# Substitutions at an antibody interface with LigA

The target is the LigA protein of Actinomycetes, possibly a single domain of it: MWHASMEVNMAVRFRLGSYTPVEGDPLGRSSVGFFPRMTEEEAWKAGRGCWKMSAEKLPRVRFALVVAEGAVRAVAEVTDFTAHGDRVALEGSLLGAGHPMYDAYIGQPDPVDNGSMNPVGYVALPEEQQFLMRACACGCGATSERDFLPGHETRAIMDRVREHFDGNPLKFVQWIDNTLASAAIVSGRQPS

The starting antibody Fv, numbered sequentially along each chain, is: VH: EVQLVQSGAEVKKPGESLKISCKGSGYRFDYYAIGWVRQMPGKGLEWMGYIYPLSSETRYSEKFKVQVTISADKSISTAYLQWSSLKASDTAMYYCARDSNDGYSFGPLDVWGQGTLVTVSS VL: DIVMTQTPLSLSVTPGQPASISCRSSQSLVIDDDLTSLHWYLQKPGQSPQLLIYEASNRFSGVPDRFSGSGSGTDFTLKISRVEAEDVGVYYCMQNYALPLTFGQGTKVEIK

Modelled complex:
Amino acid sequence: MWHASMEVNMAVRFRLGSYTPVEGDPLGRSSVGFFPRMTEEEAWKAGRGCWKMSAEKLPRVRFALVVAEGAVRAVAEVTDFTAHGDRVALEGSLLGAGHPMYDAYIGQPDPVDNGSMNPVGYVALPEEQQFLMRACACGCGATSERDFLPGHETRAIMDRVREHFDGNPLKFVQWIDNTLASAAIVSGRQPS
Amino acid sequence: EVQLVQSGAEVKKPGESLKISCKGSGYRFDYYAIGWVRQMPGKGLEWMGYIYPLSSETRYSEKFKVQVTISADKSISTAYLQWSSLKASDTAMYYCARDSNDGYSFGPLDVWGQGTLVTVSS
Amino acid sequence: DIVMTQTPLSLSVTPGQPASISCRSSQSLVIDDDLTSLHWYLQKPGQSPQLLIYEASNRFSGVPDRFSGSGSGTDFTLKISRVEAEDVGVYYCMQNYALPLTFGQGTKVEIK
């Protein structure tokens, strides 16, 4: 692992419990949970909220799976979320046949197998990667699953050395050292 | 106010049957699991099992699975813990407690009954 | 079954002094980066247990701010910044990551 801080995007999985009538539901539903012959739309409506979910993970979630009785009942692309006290509901569009995520997971076993009682789970799914590509931060114009293609972080650094320091790494290192020394003097304490 | 009120203390002989109760009020009783927790004299807490009253789904700790029966009557907001044949080793304090779940996700045990002391002696 | 191990099993504390209780689980209790299936209870003498801290670090309603919880993974700590006479009792950690639910052995806190 060459980046300790690299982010990994994940799909979220919601596991429906037993059919439960509800009153005063934040999403205006009369019930949640699984019932026989649920449509995919009904499964998404029941499973999209309201859950306790990590604020750190929400921005990285693009796809959601709803599971009932061990099988994926709905697959959605997440477009937004709404807050409901200490819980959230996901907004999204149901996917259908022909979409790689739908085709891979609909009707399949729950892809989250962590032994936990928590109905909310996260999993990295291979099919998701094609939707997460971004421009390499070195500026080469290629796309990558990460901030840089392998080795391009060095290229990005050396391009800046060429552009701003006459191609002289010593000038760059000296500039860093001087900048850090000035920051330490201004702060009045040693960095830790 | 959310409350769980348990039936009173029991003094029994080995071999007798017993059914103790836990009545919930101030909330939607049938939407929250009720767990049972044993505390033997001078000992810690042991989770015994739960019931989800709406569906009557029950789960037991393996230790207690053949020892007790957990049931509920949602029409009167009451859960039960029952022995068909008590043993002296059943002498303990028994608590019911509500799981703070919302119908499909579990939470901590947030509301506890006052406890029912069961004494089984020859 | 997930084994919960508390240390110490007994504490004797001078009033006004801090107290710290450790709880270790036999496997990780982390559901995600911020959410942990670990809870703390206090059983005062002659009373039923009461919830103090849920999900490792959140104070339950009505719990004084001198109580705090921390930790993640397998190692958790309950701290009382200034112990008062009303804090006497047995403290338990509990996990609800998986069935069966399990408690630590308890830590008895007394005033010197």

All structures and binding changes are computed, reflecting how a prediction model judges each variant's interface, and none is measured.

## Heavy CDR3 and the light loops

The first mutant is heavy p.Asp102Glu + light p.Asn96Phe. In the starting design, the initial reference, heavy Asp102 forms a salt bridge with target Arg87, while light Asn96 grazes target Met117. The mutant ranks worse. It yields no reliable pose, so contacts cannot explain the loss.

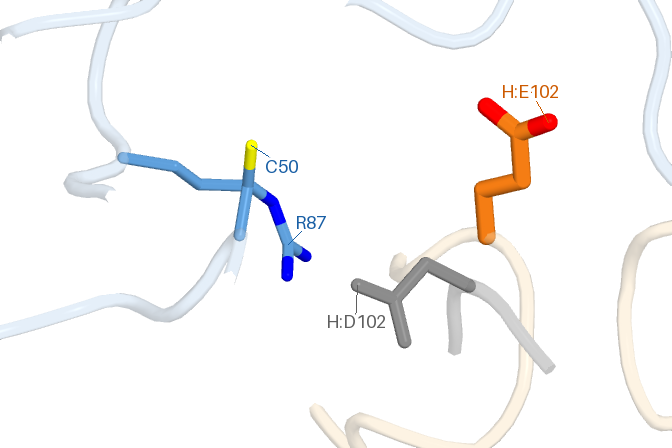
Heavy p.Asp102Glu near target Cys50 and Arg87, with the old side chain gray, the new one orange and target residues blue. Only one of the repeated predictions is pictured each time, with dashes for its possible hydrogen bonds; only those that persist from model to model count as bonds in the text.

Heavy p.Asp102Glu + heavy p.Tyr104Met alters the same bridge and a tyrosine that lies against target Val32 and Trp51 and hydrogen-bonds to the target Gly49 backbone. Predicted binding is about the same, and the reference stands. Heavy Glu102 only brushes target Thr20, and heavy Met104 rests on target Gly17, suggesting that other contacts can stand in for the original ones.

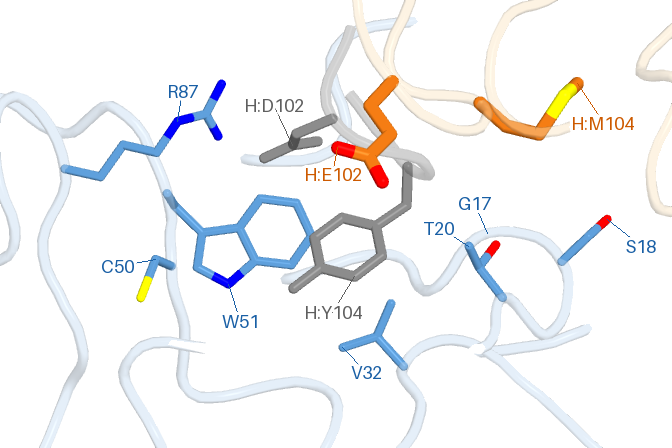
Heavy p.Asp102Glu + heavy p.Tyr104Met with target Gly17, Thr20, Val32, Trp51 and Arg87.

In heavy p.Asp102Leu + light p.Asp33Lys, the partner of target Arg87 changes alongside an aspartate that skims target Lys57. The result is a predicted loss. No dependable pose emerges, but removing acids near basic target residues, and adding a lysine, plausibly spoils the charge match.

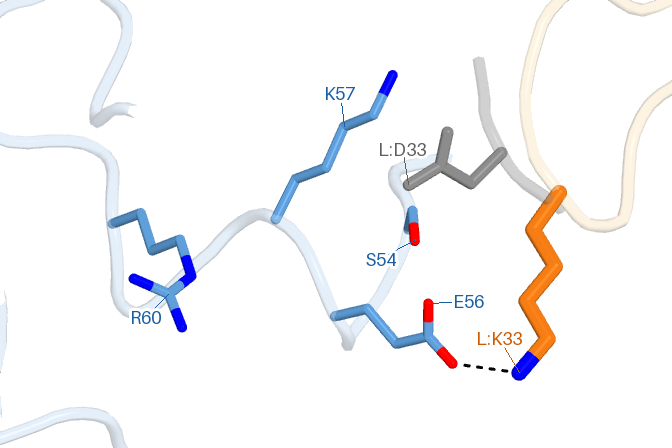
Light p.Asp33Lys beside target Ser54, Glu56, Lys57 and Arg60.

Heavy p.Asp102Ser + light p.Ala98Leu replaces the bridging aspartate and an alanine in faint contact with target Gly115 and Met117. This mutant is predicted to bind worse. Its placement is uncertain, and either lost charge or added bulk could be responsible.

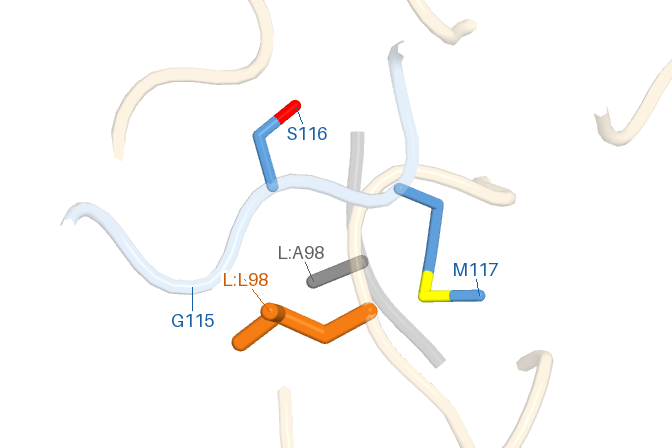
Light p.Ala98Leu beside target Gly115, Ser116 and Met117.

Heavy p.Gly103Leu + heavy p.Ser105Asn changes a glycine grazing target Thr20 and a serine resting on target Pro119. The mutant ranks better and becomes the reference. Heavy Leu103 brushes target Val22, heavy Asn105 hydrogen-bonds to target Arg87, and light Asp34 settles against target Ser54. The amide's longer reach may help, although neither substitution is tested alone.

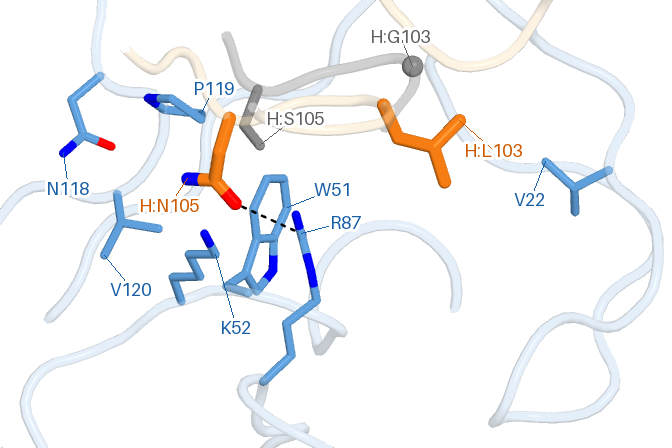
Heavy p.Gly103Leu + heavy p.Ser105Asn with target Val22, Arg87 and Pro119.

In heavy p.Tyr104Leu + light p.Tyr97Gln, the outgoing heavy tyrosine contacts target Gly17, Val32, Gly33 and Trp51, and the light one is hydrogen-bonded along target Asn114, Ser116 and Met117. Predicted binding is far weaker. No trustworthy pose results, but removing both rings may sacrifice too much packing and hydrogen bonding at once.

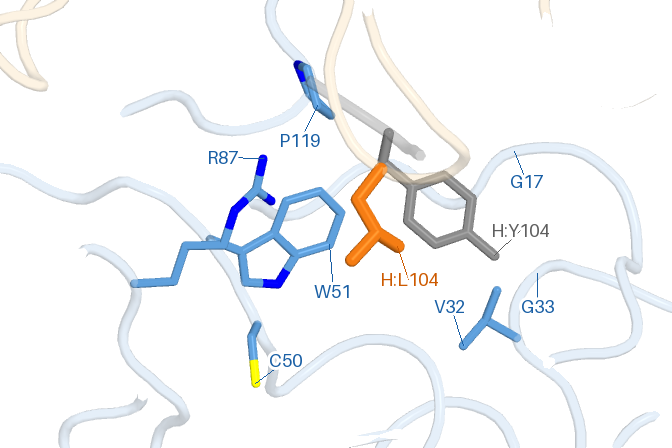
Heavy p.Tyr104Leu among target Gly17, Val32, Gly33 and Trp51.

## Heavy CDR1, heavy CDR2 and the light loops

Heavy p.Leu54Gly + light p.Ile31Asp removes a leucine lying on target Thr20 and Pro21 and an isoleucine lying on target Ser116 and Asn118. A large predicted gain makes this mutant the reference. Light Asp31 hydrogen-bonds to target Asn118, while heavy Gly54 only skims the surface. Elsewhere, heavy Ser55 meets target Ser18, and backbone hydrogen bonds link heavy Asn105 to target Lys52 and light Asp32 to target Lys57. A polar partner for the target's amide and reduced bulk may together let the loops seat better.

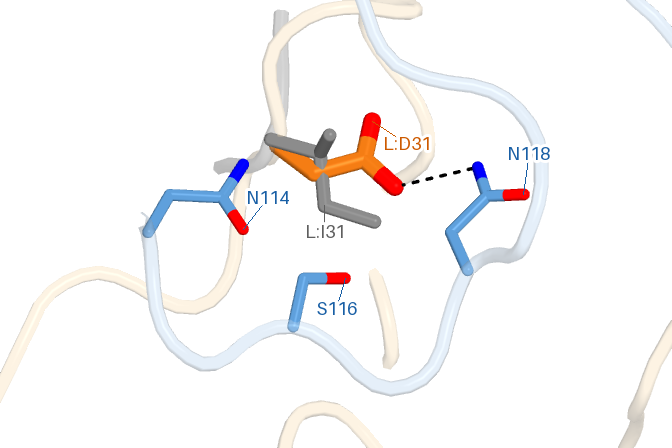
Light p.Ile31Asp with target Asn114, Ser116 and Asn118.

Heavy p.Tyr31Phe + heavy p.Gly54Tyr alters a tyrosine that touches target Val22 and bonds to the target Glu23 backbone, plus the glycine skimming target Tyr19 to Pro21. The pair is predicted to diminish binding. Heavy Phe31 shifts to target Thr20 and Pro21 without that bond, heavy Tyr54 covers target Tyr19 and Pro21, and heavy Ser55 leaves target Ser18. The missing hydroxyl or the renewed bulk could explain the loss.

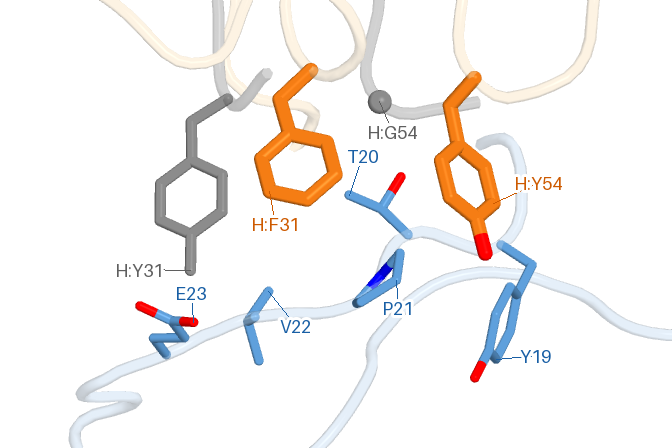
Heavy p.Tyr31Phe + heavy p.Gly54Tyr along target Tyr19 to Glu23.

In heavy p.Glu57Asn + light p.Asp33Met, the original glutamate hydrogen-bonds to target Ser18, and the aspartate to target Tyr122 and the target Ser54 backbone. The mutant ranks far worse. Heavy Asn57 scarcely reaches target Ser18, light Met33 offers only packing against target Met53 and Val120, and light Asp34 loses its salt bridge to target Lys57. Nonpolar contact apparently cannot replace these polar links.

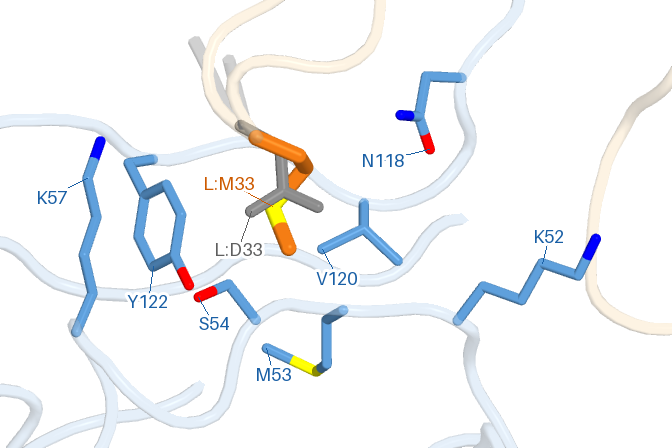
Light p.Asp33Met among target Met53, Ser54, Val120 and Tyr122.

Heavy p.Tyr31Phe + light p.Tyr97Phe strips the hydroxyls from tyrosines bonded to the backbone of target Glu23 and Asn114, respectively. Predicted binding is weaker. Both rings keep their packing, but those bonds disappear, as do the bonds from heavy Asn101 to target Lys52 and heavy Asn105 to target Arg87. At least one hydroxyl therefore seems useful.

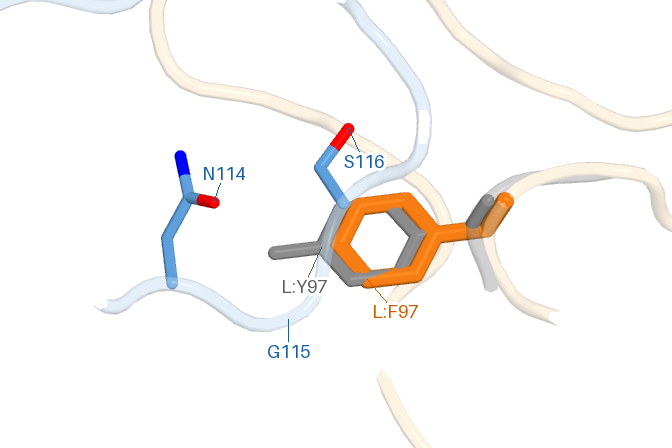
Light p.Tyr97Phe beside target Asn114, Gly115 and Ser116.

## The surface around target Lys52 and Tyr122

Heavy p.Asn101Glu + light p.Asp33Gln replaces the asparagine bonded to target Lys52 and the aspartate bonded to target Ser54 and Tyr122. The pair is predicted to boost binding and is carried into the reference. Heavy Glu101 forms salt bridges with target Lys52 and Arg87, despite nearby target Asp86. Light Gln33 keeps the backbone bond to target Ser54 and lies against target Met53, Val120 and Tyr122. The new charge pairing is a likely contributor, though it is not isolated.

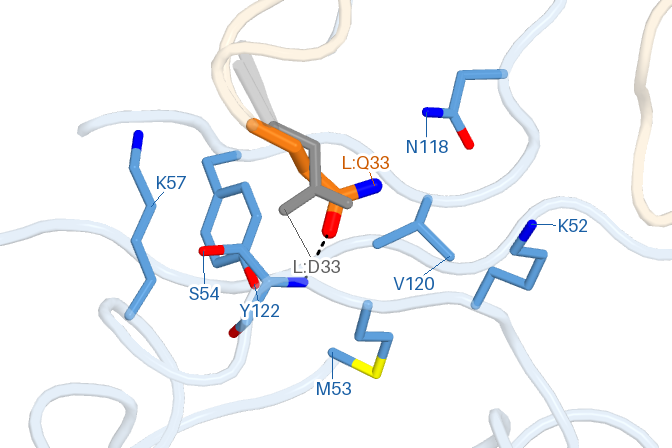
Light p.Asp33Gln among target Met53, Ser54, Val120 and Tyr122.

In heavy p.Asn105Phe + light p.Asp32Ile, the outgoing asparagine bonds to the backbone of target Cys50 and Lys52, and the aspartate to target Lys57 and Tyr122. A predicted loss follows. Heavy Phe105 leans on target Lys52 and Pro119, and light Ile32 on target Met10 and Tyr122. Neither retains the hydrogen bonds, which probably accounts for the decline.

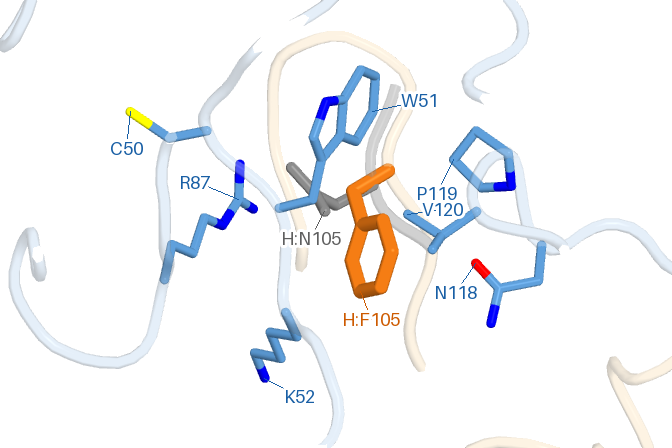
Heavy p.Asn105Phe with target Cys50, Trp51, Lys52 and Pro119.

Light p.Gln33Asp + light p.Tyr97Leu reverts the glutamine beside target Met53 and Ser54 and replaces the tyrosine resting on target Ser116. Predicted binding is essentially unchanged, so the reference is kept. Light Asp33 regains its bond to target Tyr122, and light Leu97 preserves the main-chain bond to target Met117. That bond needs no particular side chain, which may explain the tolerance, although opposing effects could also cancel.

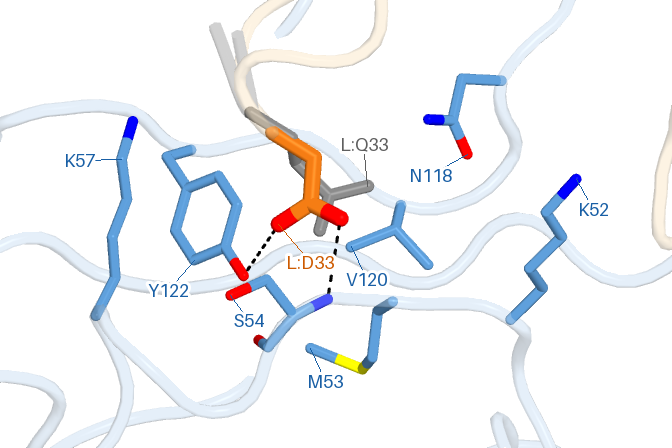
Light p.Gln33Asp with target Met53, Ser54 and Tyr122.

Light p.Leu35Phe + light p.Leu101Gln changes one leucine grazing target Asn118 and another touching target Met117. The mutant ranks about level with the reference and is not retained. Light Phe35 spreads over target Lys52 to Ser54, and light Gln101 still meets target Met117. Heavy Glu101 loses its packing against target Lys52, perhaps offsetting the added contact.

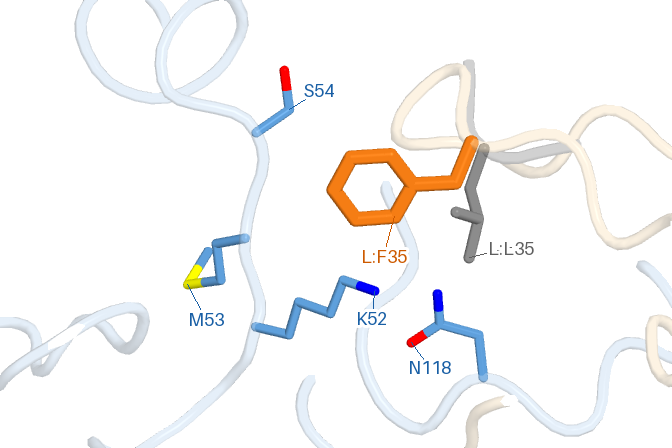
Light p.Leu35Phe near target Lys52, Met53, Ser54 and Asn118.

## The interface as a whole

The best design ranks far better than the start and has a confidently predicted interface. It carries heavy p.Leu54Gly + p.Asn101Glu + p.Gly103Leu + p.Ser105Asn and light p.Ile31Asp + p.Asp33Gln.

Its sequence is: VH: EVQLVQSGAEVKKPGESLKISCKGSGYRFDYYAIGWVRQMPGKGLEWMGYIYPGSSETRYSEKFKVQVTISADKSISTAYLQWSSLKASDTAMYYCARDSEDLYNFGPLDVWGQGTLVTVSS VL: DIVMTQTPLSLSVTPGQPASISCRSSQSLVDDQDLTSLHWYLQKPGQSPQLLIYEASNRFSGVPDRFSGSGSGTDFTLKISRVEAEDVGVYYCMQNYALPLTFGQGTKVEIK

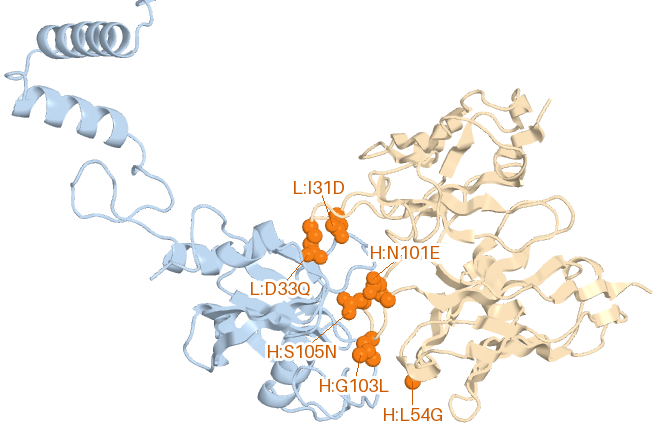
The final complex, with the target pale blue, the binder pale orange and side chains that differ from the start as orange spheres.

Because the substitutions come in pairs, preferences at single positions remain inferences. In the heavy chain, the predictions favor acids at 101 and 102 facing the basic patch of target Lys52 and Arg87, and an amide at 105 that reaches the target backbone. Along target Gly17 to Glu23, they favor heavy Tyr31, Glu57, Leu103 and Tyr104, with minimal bulk at heavy 54.

In the light chain, they favor aspartates at 31 and 32 for target Asn118 and Tyr122, and glutamine or aspartate at 33 for the target Ser54 backbone. Light 97 holds target Met117 through its main chain, with tyrosine retained and leucine tolerated in one pairing.

The predictions generally disfavor trading hydrogen-bonding side chains for hydrophobic ones, placing lysine near target Lys57, or removing the rings at heavy 104 and light 97 together.